# Substitutions in a minibinder against a glutathione S-transferase family protein

Target, from Pseudomonadota: MKLYGSLASPYVARVAMFAKIKGIDLPLHEAPGGSIKSPEFLKLNPMGKMPTLEANGQGLGESTIICGYLEDTQAGKPGLPKDPLDRARSHLVARITDLYIAQQIGAFFRSMNPAKRDAAAVEAAGKELAKAYGYVEQVMGPGPFCIGSVPTLGDCALAPTTAMVRKILAAGNFGVEDPTRSPRLQAWWKAVEGNADCQGVLAAHAEAFDAFMKQMAARR

Starting binder: MTKQEREDLDFFIRFLREFMGPPKGIYIADSDDDDDPDALTDDELLEMFYDVRDAFREYYGIDD

In silico complex, binder last:
Amino acid sequence: MKLYGSLASPYVARVAMFAKIKGIDLPLHEAPGGSIKSPEFLKLNPMGKMPTLEANGQGLGESTIICGYLEDTQAGKPGLPKDPLDRARSHLVARITDLYIAQQIGAFFRSMNPAKRDAAAVEAAGKELAKAYGYVEQVMGPGPFCIGSVPTLGDCALAPTTAMVRKILAAGNFGVEDPTRSPRLQAWWKAVEGNADCQGVLAAHAEAFDAFMKQMAARR
Amino acid sequence: MTKQEREDLDFFIRFLREFMGPPKGIYIADSDDDDDPDALTDDELLEMFYDVRDAFREYYGIDD
Repeated sequence: MKLYGSLASPYVARVAMFAKIKGIDLPLHEAPGGSIKSPEFLKLNPMGKMPTLEANGQGLGESTIICGYLEDTQAGKPGLPKDPLDRARSHLVARITDLYIAQQIGAFFRSMNPAKRDAAAVEAAGKELAKAYGYVEQVMGPGPFCIGSVPTLGDCALAPTTAMVRKILAAGNFGVEDPTRSPRLQAWWKAVEGNADCQGVLAAHAEAFDAFMKQMAARR
Repeated sequence: MTKQEREDLDFFIRFLREFMGPPKGIYIADSDDDDDPDALTDDELLEMFYDVRDAFREYYGIDD
């Protein structure tokens, strides 16, 4: 199997973290043909997005779908809870992450320049972030991870996106309150940082994201 | 559009497509023939790129 993508992406980091908590060796590769637009890549994933998994000559897109394939086909530690309702809740955290949390980044990107900032849009996006993390908190299990005492898919989805959101909020200096400030979410983050598999992937993601953004920042 | 502006725009579009997925409110047309009125124009995307770049310059402490 080959995983195509960069750890700068929280969605690639999701798959990398899921593989790591399962004890799978899943190294990253550059896109065949050098581009997500190449005919070679589009044959593997017609949506032209990363991450993309290649297994037995066939491509599979969508980070959470890839995680599901790994859970079904790879031996190792479970990446999903055994209990069906807990499995569904872990998936639901991943869905909330993508549908409600990640979607707020656009409003912040449109207002990165404080001289041109749309203050009403920034305030609204901050409130939507707080609401979305409230949804996650309501779905969470006893913890300290999203569901229980070990990381699962929900943690793999939420942690890289949260790290990226925090970095974007810090870079823009929007005055938005930390959407993860609740005691339950703070305990969750401590658990993720205290887990060697999760922390290792988060550190690699942060390094890759910083390297890419420094390339952007250096462009003249 | 200058050569440098085209390179910067291509860099930013790659960033948005490959890493961000792109989020709500940053819709990028799939081709030059895409007439979706919600798609950001090249000029709008380029302006956004320089705003994001400048914010991260300050964040990392990078001088001109």

All structures and binding outcomes here are computational predictions, and none has been measured.

## Glu18 to Arg, Tyr59 to Arg

Problem: If only these substitutions differed from the incumbent (the best design so far), would predicted binding stay the same?

Solution: No, it would fall sharply. In the binder's second helix, Tyr59 lies against target Lys167, Ala170 and Ala171; arginine keeps only Ala171, and its charge may suit the lysine poorly. First-helix Arg18 adds a hydrogen bond to target Ser9, but the starting design stays.

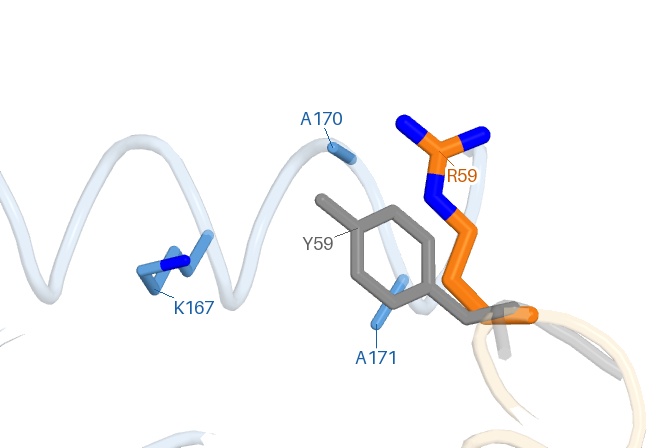
Tyr59 to Arg beside target Lys167, Ala170 and Ala171, with the old side chain gray, the new orange and target residues blue. These views use one predicted model apiece and draw its polar contacts as dashes; the text counts only contacts that most of the models share.

## Glu18 to Met, Phe19 to Met

Problem: Does this variant gain or lose predicted affinity?

Solution: It loses a great deal. The binder shifts, and position 18 leaves target Ile36. Position 19 trades target Ser6, Ala8, Ser9 and Phe212 for Gly106 and Phe109, suggesting that flexible methionines anchor this helix poorly.

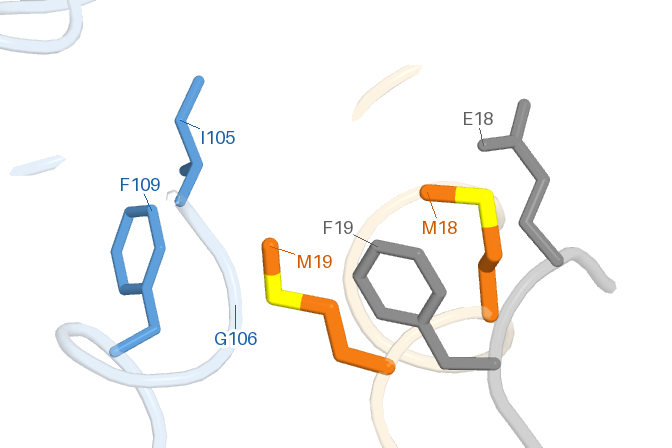
Phe19 to Met and Glu18 to Met near target Ile105, Gly106 and Phe109, with the old binder overlaid on the new pose.

## Glu18 to Met, Asp51 to Leu

Problem: Predicted gain, loss or no change?

Solution: Loss. Met18 moves from target Ile36 to Ser9 and Met50. Second-helix Leu51 still touches target Asn113 and Lys116, but cannot form aspartate's salt bridge to the lysine, a possible cost.

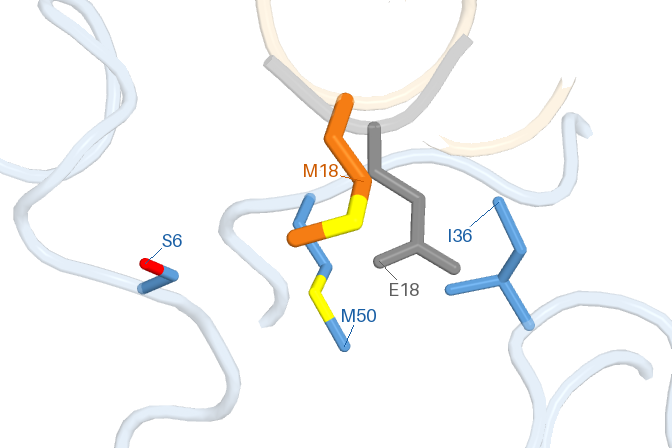
Glu18 to Met with target Ser6, Ile36 and Met50.

## Asp8 to Asn, Lys24 to Asn

Problem: Do these substitutions weaken the modelled interaction?

Solution: No, it tightens, and both carry forward. First-helix Asn8 replaces a salt bridge to target Arg219 with hydrogen bonds to that residue and Arg220's backbone. In the binder's loop, position 24 leaves target Gln103 for a backbone-to-backbone bond with Gly106, while Pro22 gains target Lys49. A better-seated loop may contribute, though neither substitution is isolated.

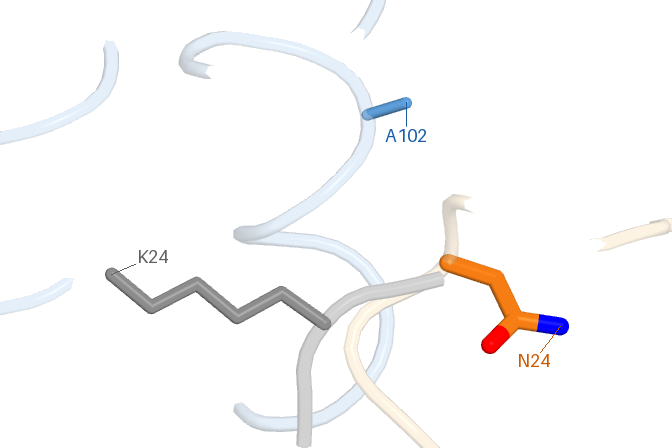
Lys24 to Asn near target Ala102, with the old binder overlaid on the new pose.

## Glu18 to Gln, Tyr60 to Met

Problem: Is this variant predicted to outperform the incumbent?

Solution: No, it underperforms badly, with no reliable binding arrangement. Methionine lacks the hydroxyl and ring that second-helix Tyr60 offers target Asp210, Met213 and Lys214. That may matter, but Glu18, beside target Ile36, also changes.

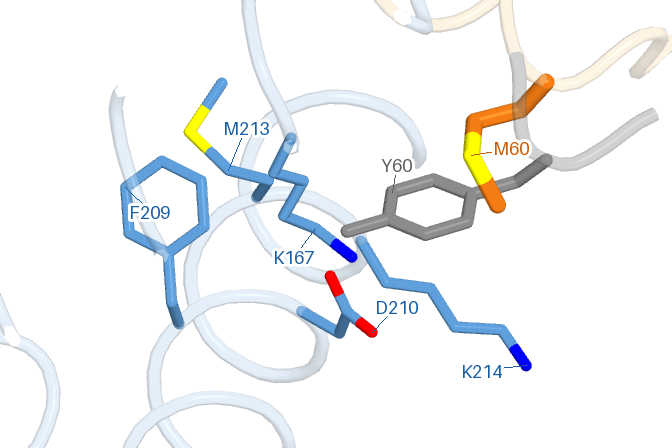
Tyr60 to Met with target Asp210, Met213 and Lys214.

## Asn8 to Asp, Arg53 to His

Problem: Would one anticipate weaker binding?

Solution: Yes, much weaker binding is expected. Asp8 restores the salt bridge to target Arg219, but the binder shifts. Second-helix His53 loses arginine's contacts with target Met216 and the Arg219 backbone, perhaps because it is too short.

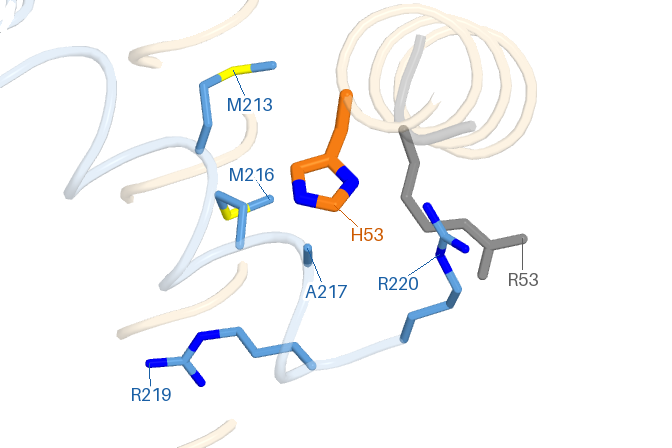
Arg53 to His with target Met213, Met216, Ala217 and Arg219.

## Tyr50 to Phe, Val52 to Pro

Problem: With only these substitutions, would predicted binding stay the same?

Solution: No, it would drop steeply, leaving no dependable model of the complex. Tyr50 only grazes target Arg220, whereas Val52 nestles against target Phe109, Met112 and Met216. Proline, which disrupts helical hydrogen bonding, is the likelier cause.

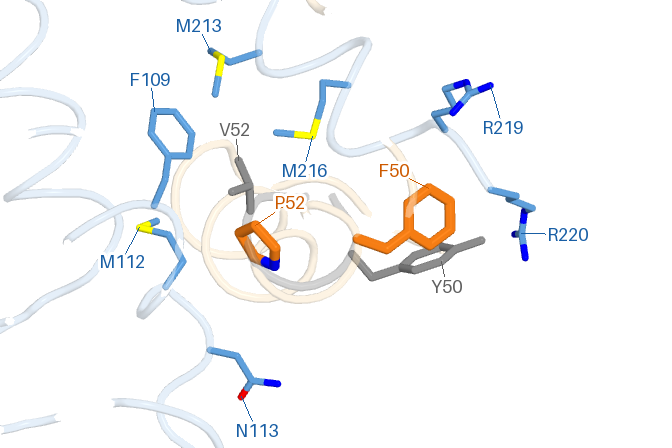
Val52 to Pro and Tyr50 to Phe near target Phe109, Met112, Met216 and Arg220.

## Phe49 to Gln, Asp51 to Trp

Problem: Explain whether this variant gains or loses predicted affinity.

Solution: It loses affinity. Second-helix Phe49 covers target Met216 and Arg219, while polar glutamine just brushes Met216. Trp51 adds target Met112 and Pro114 but forfeits the Lys116 salt bridge. Either loss could contribute.

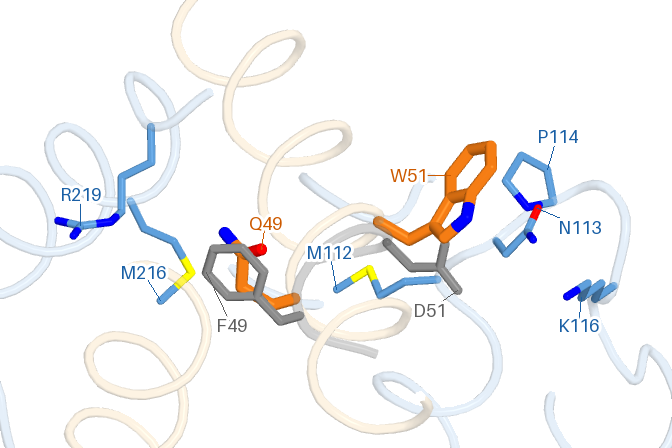
Asp51 to Trp and Phe49 to Gln near target Met112, Pro114, Lys116 and Met216.

## Arg17 to Glu, Asn24 to Ser

Problem: Gain, loss or no change in modelled binding?

Solution: Essentially no change, so the incumbent stays. First-helix Glu17 turns a like-charge encounter with target Lys37 into a salt bridge. Ser24 retains the bond to target Gly106, which needs only backbone atoms.

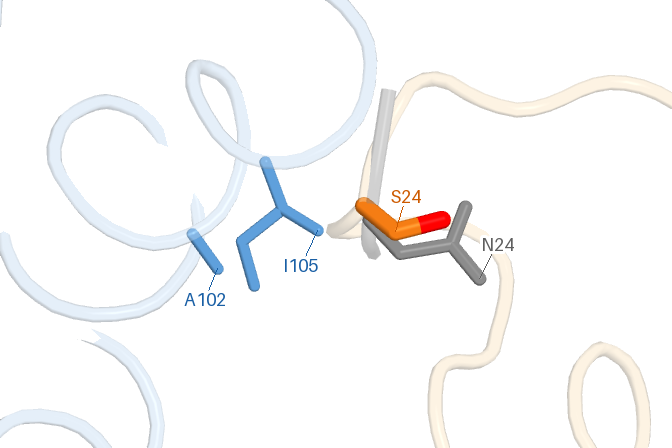
Asn24 to Ser with target Ala102 and Ile105.

## Glu18 to Asn, Ala55 to Val

Problem: Do these substitutions weaken the predicted interaction?

Solution: Yes, they do. Asn18 keeps target Ile36, and second-helix Val55 adds target Ala171 to its Met112 contact. Binder Phe56 loses target Phe209, but the contacts offer no clear explanation.

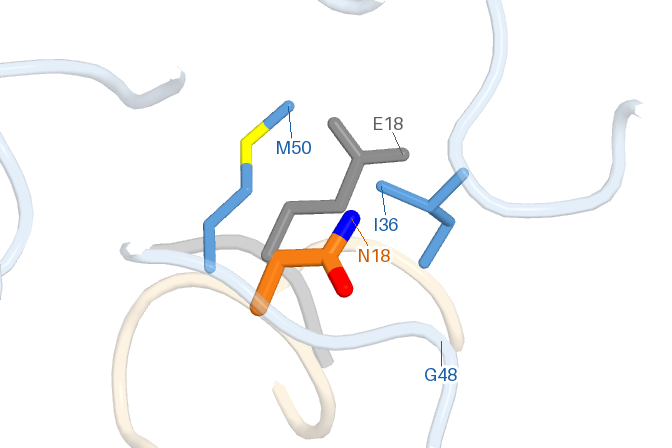
Glu18 to Asn with target Ile36, Gly48 and Met50.

## Asn8 to Asp, Val52 to Phe

Problem: Is it fair to say this variant outperforms the incumbent in modelled binding?

Solution: No, it underperforms. The larger Phe52 additionally reaches target Met213, while Asp8 regains the Arg219 salt bridge and loses the bond to target Arg220. Both aspartate reversions fare worse, tentatively favoring asparagine.

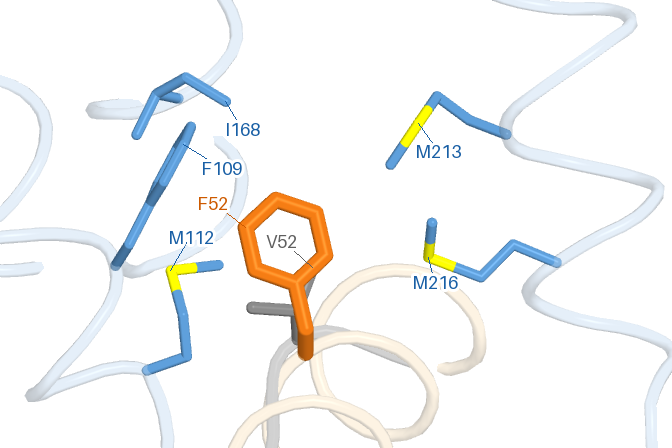
Val52 to Phe with target Phe109, Met112, Met213 and Met216.

## Pro23 to Gly, Arg57 to Lys

Problem: Should this variant bind less well than the incumbent?

Solution: No, comparable binding is expected. Loop Gly23 gives up proline's packing around target Tyr11 but bonds to the Gln103 backbone. Second-helix Lys57 loses hydrogen bonds to the target backbone at Ala217 and Arg219, which appear dispensable here.

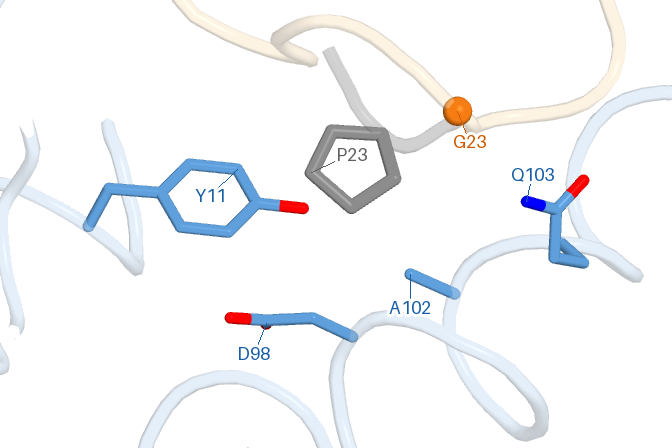
Pro23 to Gly with target Tyr11, Asp98, Ala102 and Gln103.

## Arg14 to Ile, Phe56 to His

Problem: If these were the only differences, would predicted binding hold steady?

Solution: No, it would decrease greatly, and the binder shifts. First-helix position 14 has little contact either way. Second-helix Phe56 sits among target Ala171, Phe209 and Met213; histidine keeps only Met213 and is probably too polar for this hydrophobic patch.

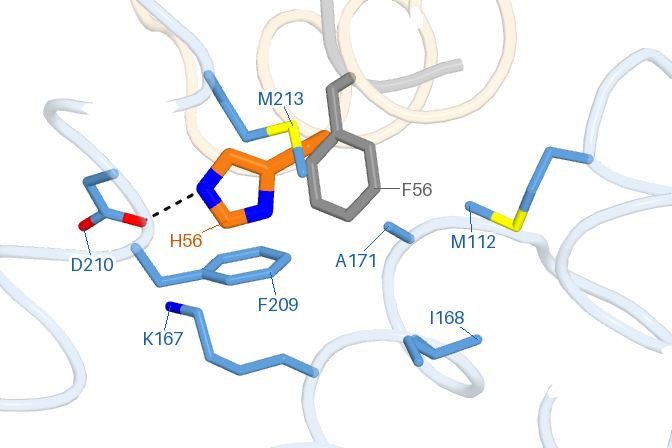
Phe56 to His with target Ala171, Phe209 and Met213.

## Gln4 to Glu, Phe19 to Ile

Problem: Is predicted affinity gained or lost?

Solution: It is gained, and both substitutions join the incumbent. First-helix Glu4 still rests on target Arg220, now with a complementary charge. Ile19 keeps target Ala8, Ser9 and Phe212, trading Ser6 for Phe209. Its branched shape may fit where methionine does not, but credit cannot be divided.

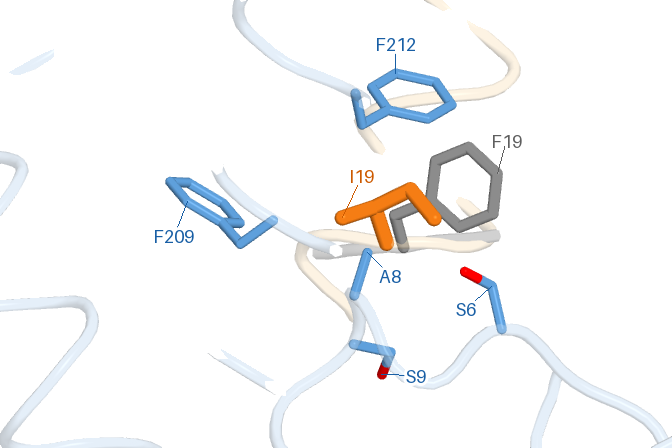
Phe19 to Ile with target Ser6, Ala8, Ser9, Phe209 and Phe212.

## Phe11 to Trp, Glu47 to Ala

Problem: Gain, loss or no change in computed binding?

Solution: No appreciable change. First-helix Trp11 keeps target Met216 and Arg219 but loses Phe212 and Gln215. Second-helix Ala47 drops a salt bridge to target Lys116, perhaps tolerably because binder Asp51 supplies another.

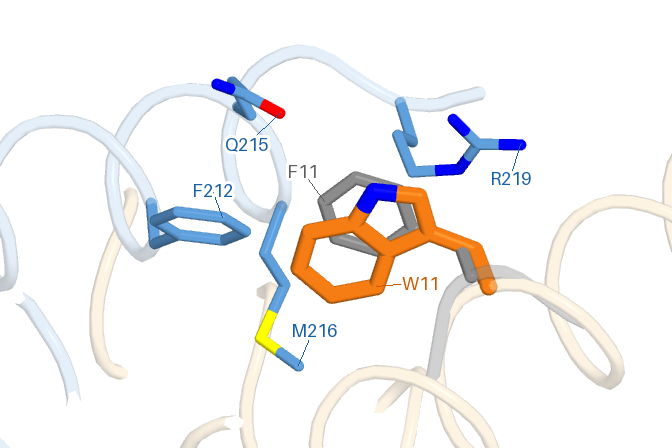
Phe11 to Trp with target Phe212, Gln215, Met216 and Arg219.

## Pro23 to Gly, Asp32 to Glu

Problem: Does this pair weaken the modelled interaction?

Solution: No, it is essentially unaffected. Gly23 again exchanges target Tyr11 and Asp98 for a Gln103 backbone bond, possibly compensating. Loop position 32 stays clear of the target.

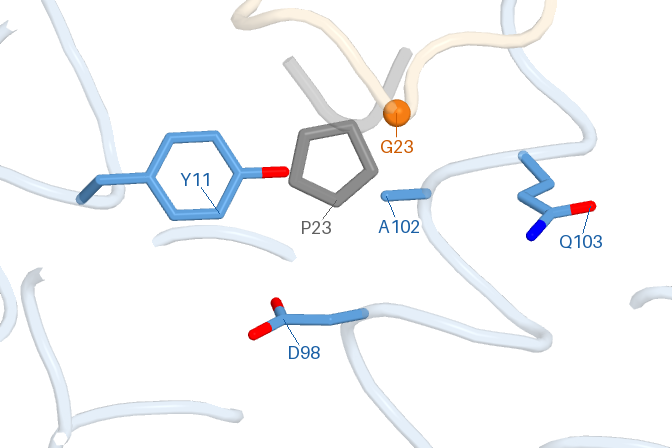
Pro23 to Gly with target Tyr11, Asp98 and Gln103.

## Lys3 to Glu, Arg17 to Glu

Problem: Is this variant expected to outperform the incumbent?

Solution: No, it is on par. First-helix position 3 makes no lasting contact. Glu17 again pairs with target Lys37 without evident benefit, perhaps because water screens the charges.

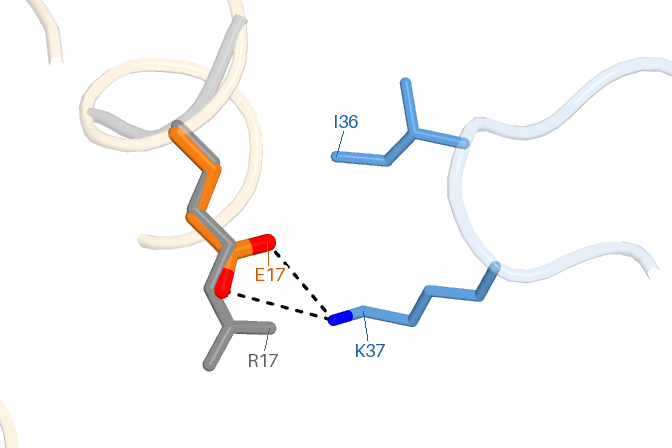
Arg17 to Glu with target Ile36 and Lys37.

## What this target wants

The best design carries Gln4 to Glu, Asp8 to Asn, Phe19 to Ile and Lys24 to Asn, and is predicted to bind far better than the start.

Final binder: MTKEERENLDFFIRFLREIMGPPNGIYIADSDDDDDPDALTDDELLEMFYDVRDAFREYYGIDD

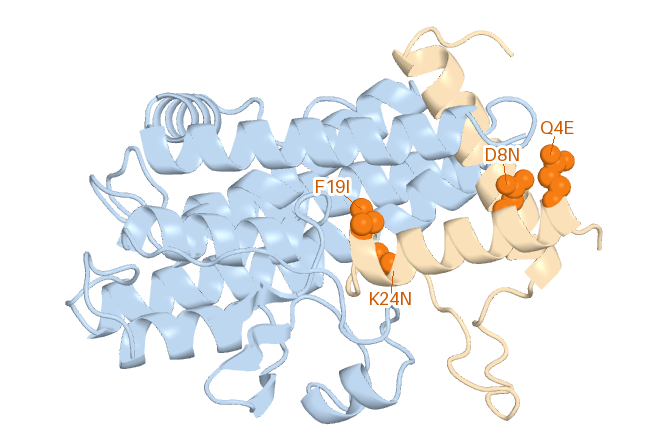
The final complex, with the target pale blue, the binder pale orange and substituted side chains as orange spheres.

Because substitutions come in pairs, single-position preferences remain inferences. The predictions favor hydrophobic binder side chains against target Phe109, Met112, Phe209, Phe212, Met213 and Met216: aromatics at 11, 15, 49 and 56, branched Ile19 and compact Val52. Around these, they favor Tyr59, Tyr60 bonding to target Asp210, Asp51 pairing with target Lys116, and Glu4, Asn8 and Arg53 along the target's Arg219–Arg220 tail. A small polar residue suits binder position 24, while 17, 23, 47 and 57 tolerate the changes tried.

The predictions discourage proline within the second helix, polar replacements for Phe49 or Phe56, and replacing Glu18: every variant that alters it fares worse, although its modest contact with target Ile36 does not explain why.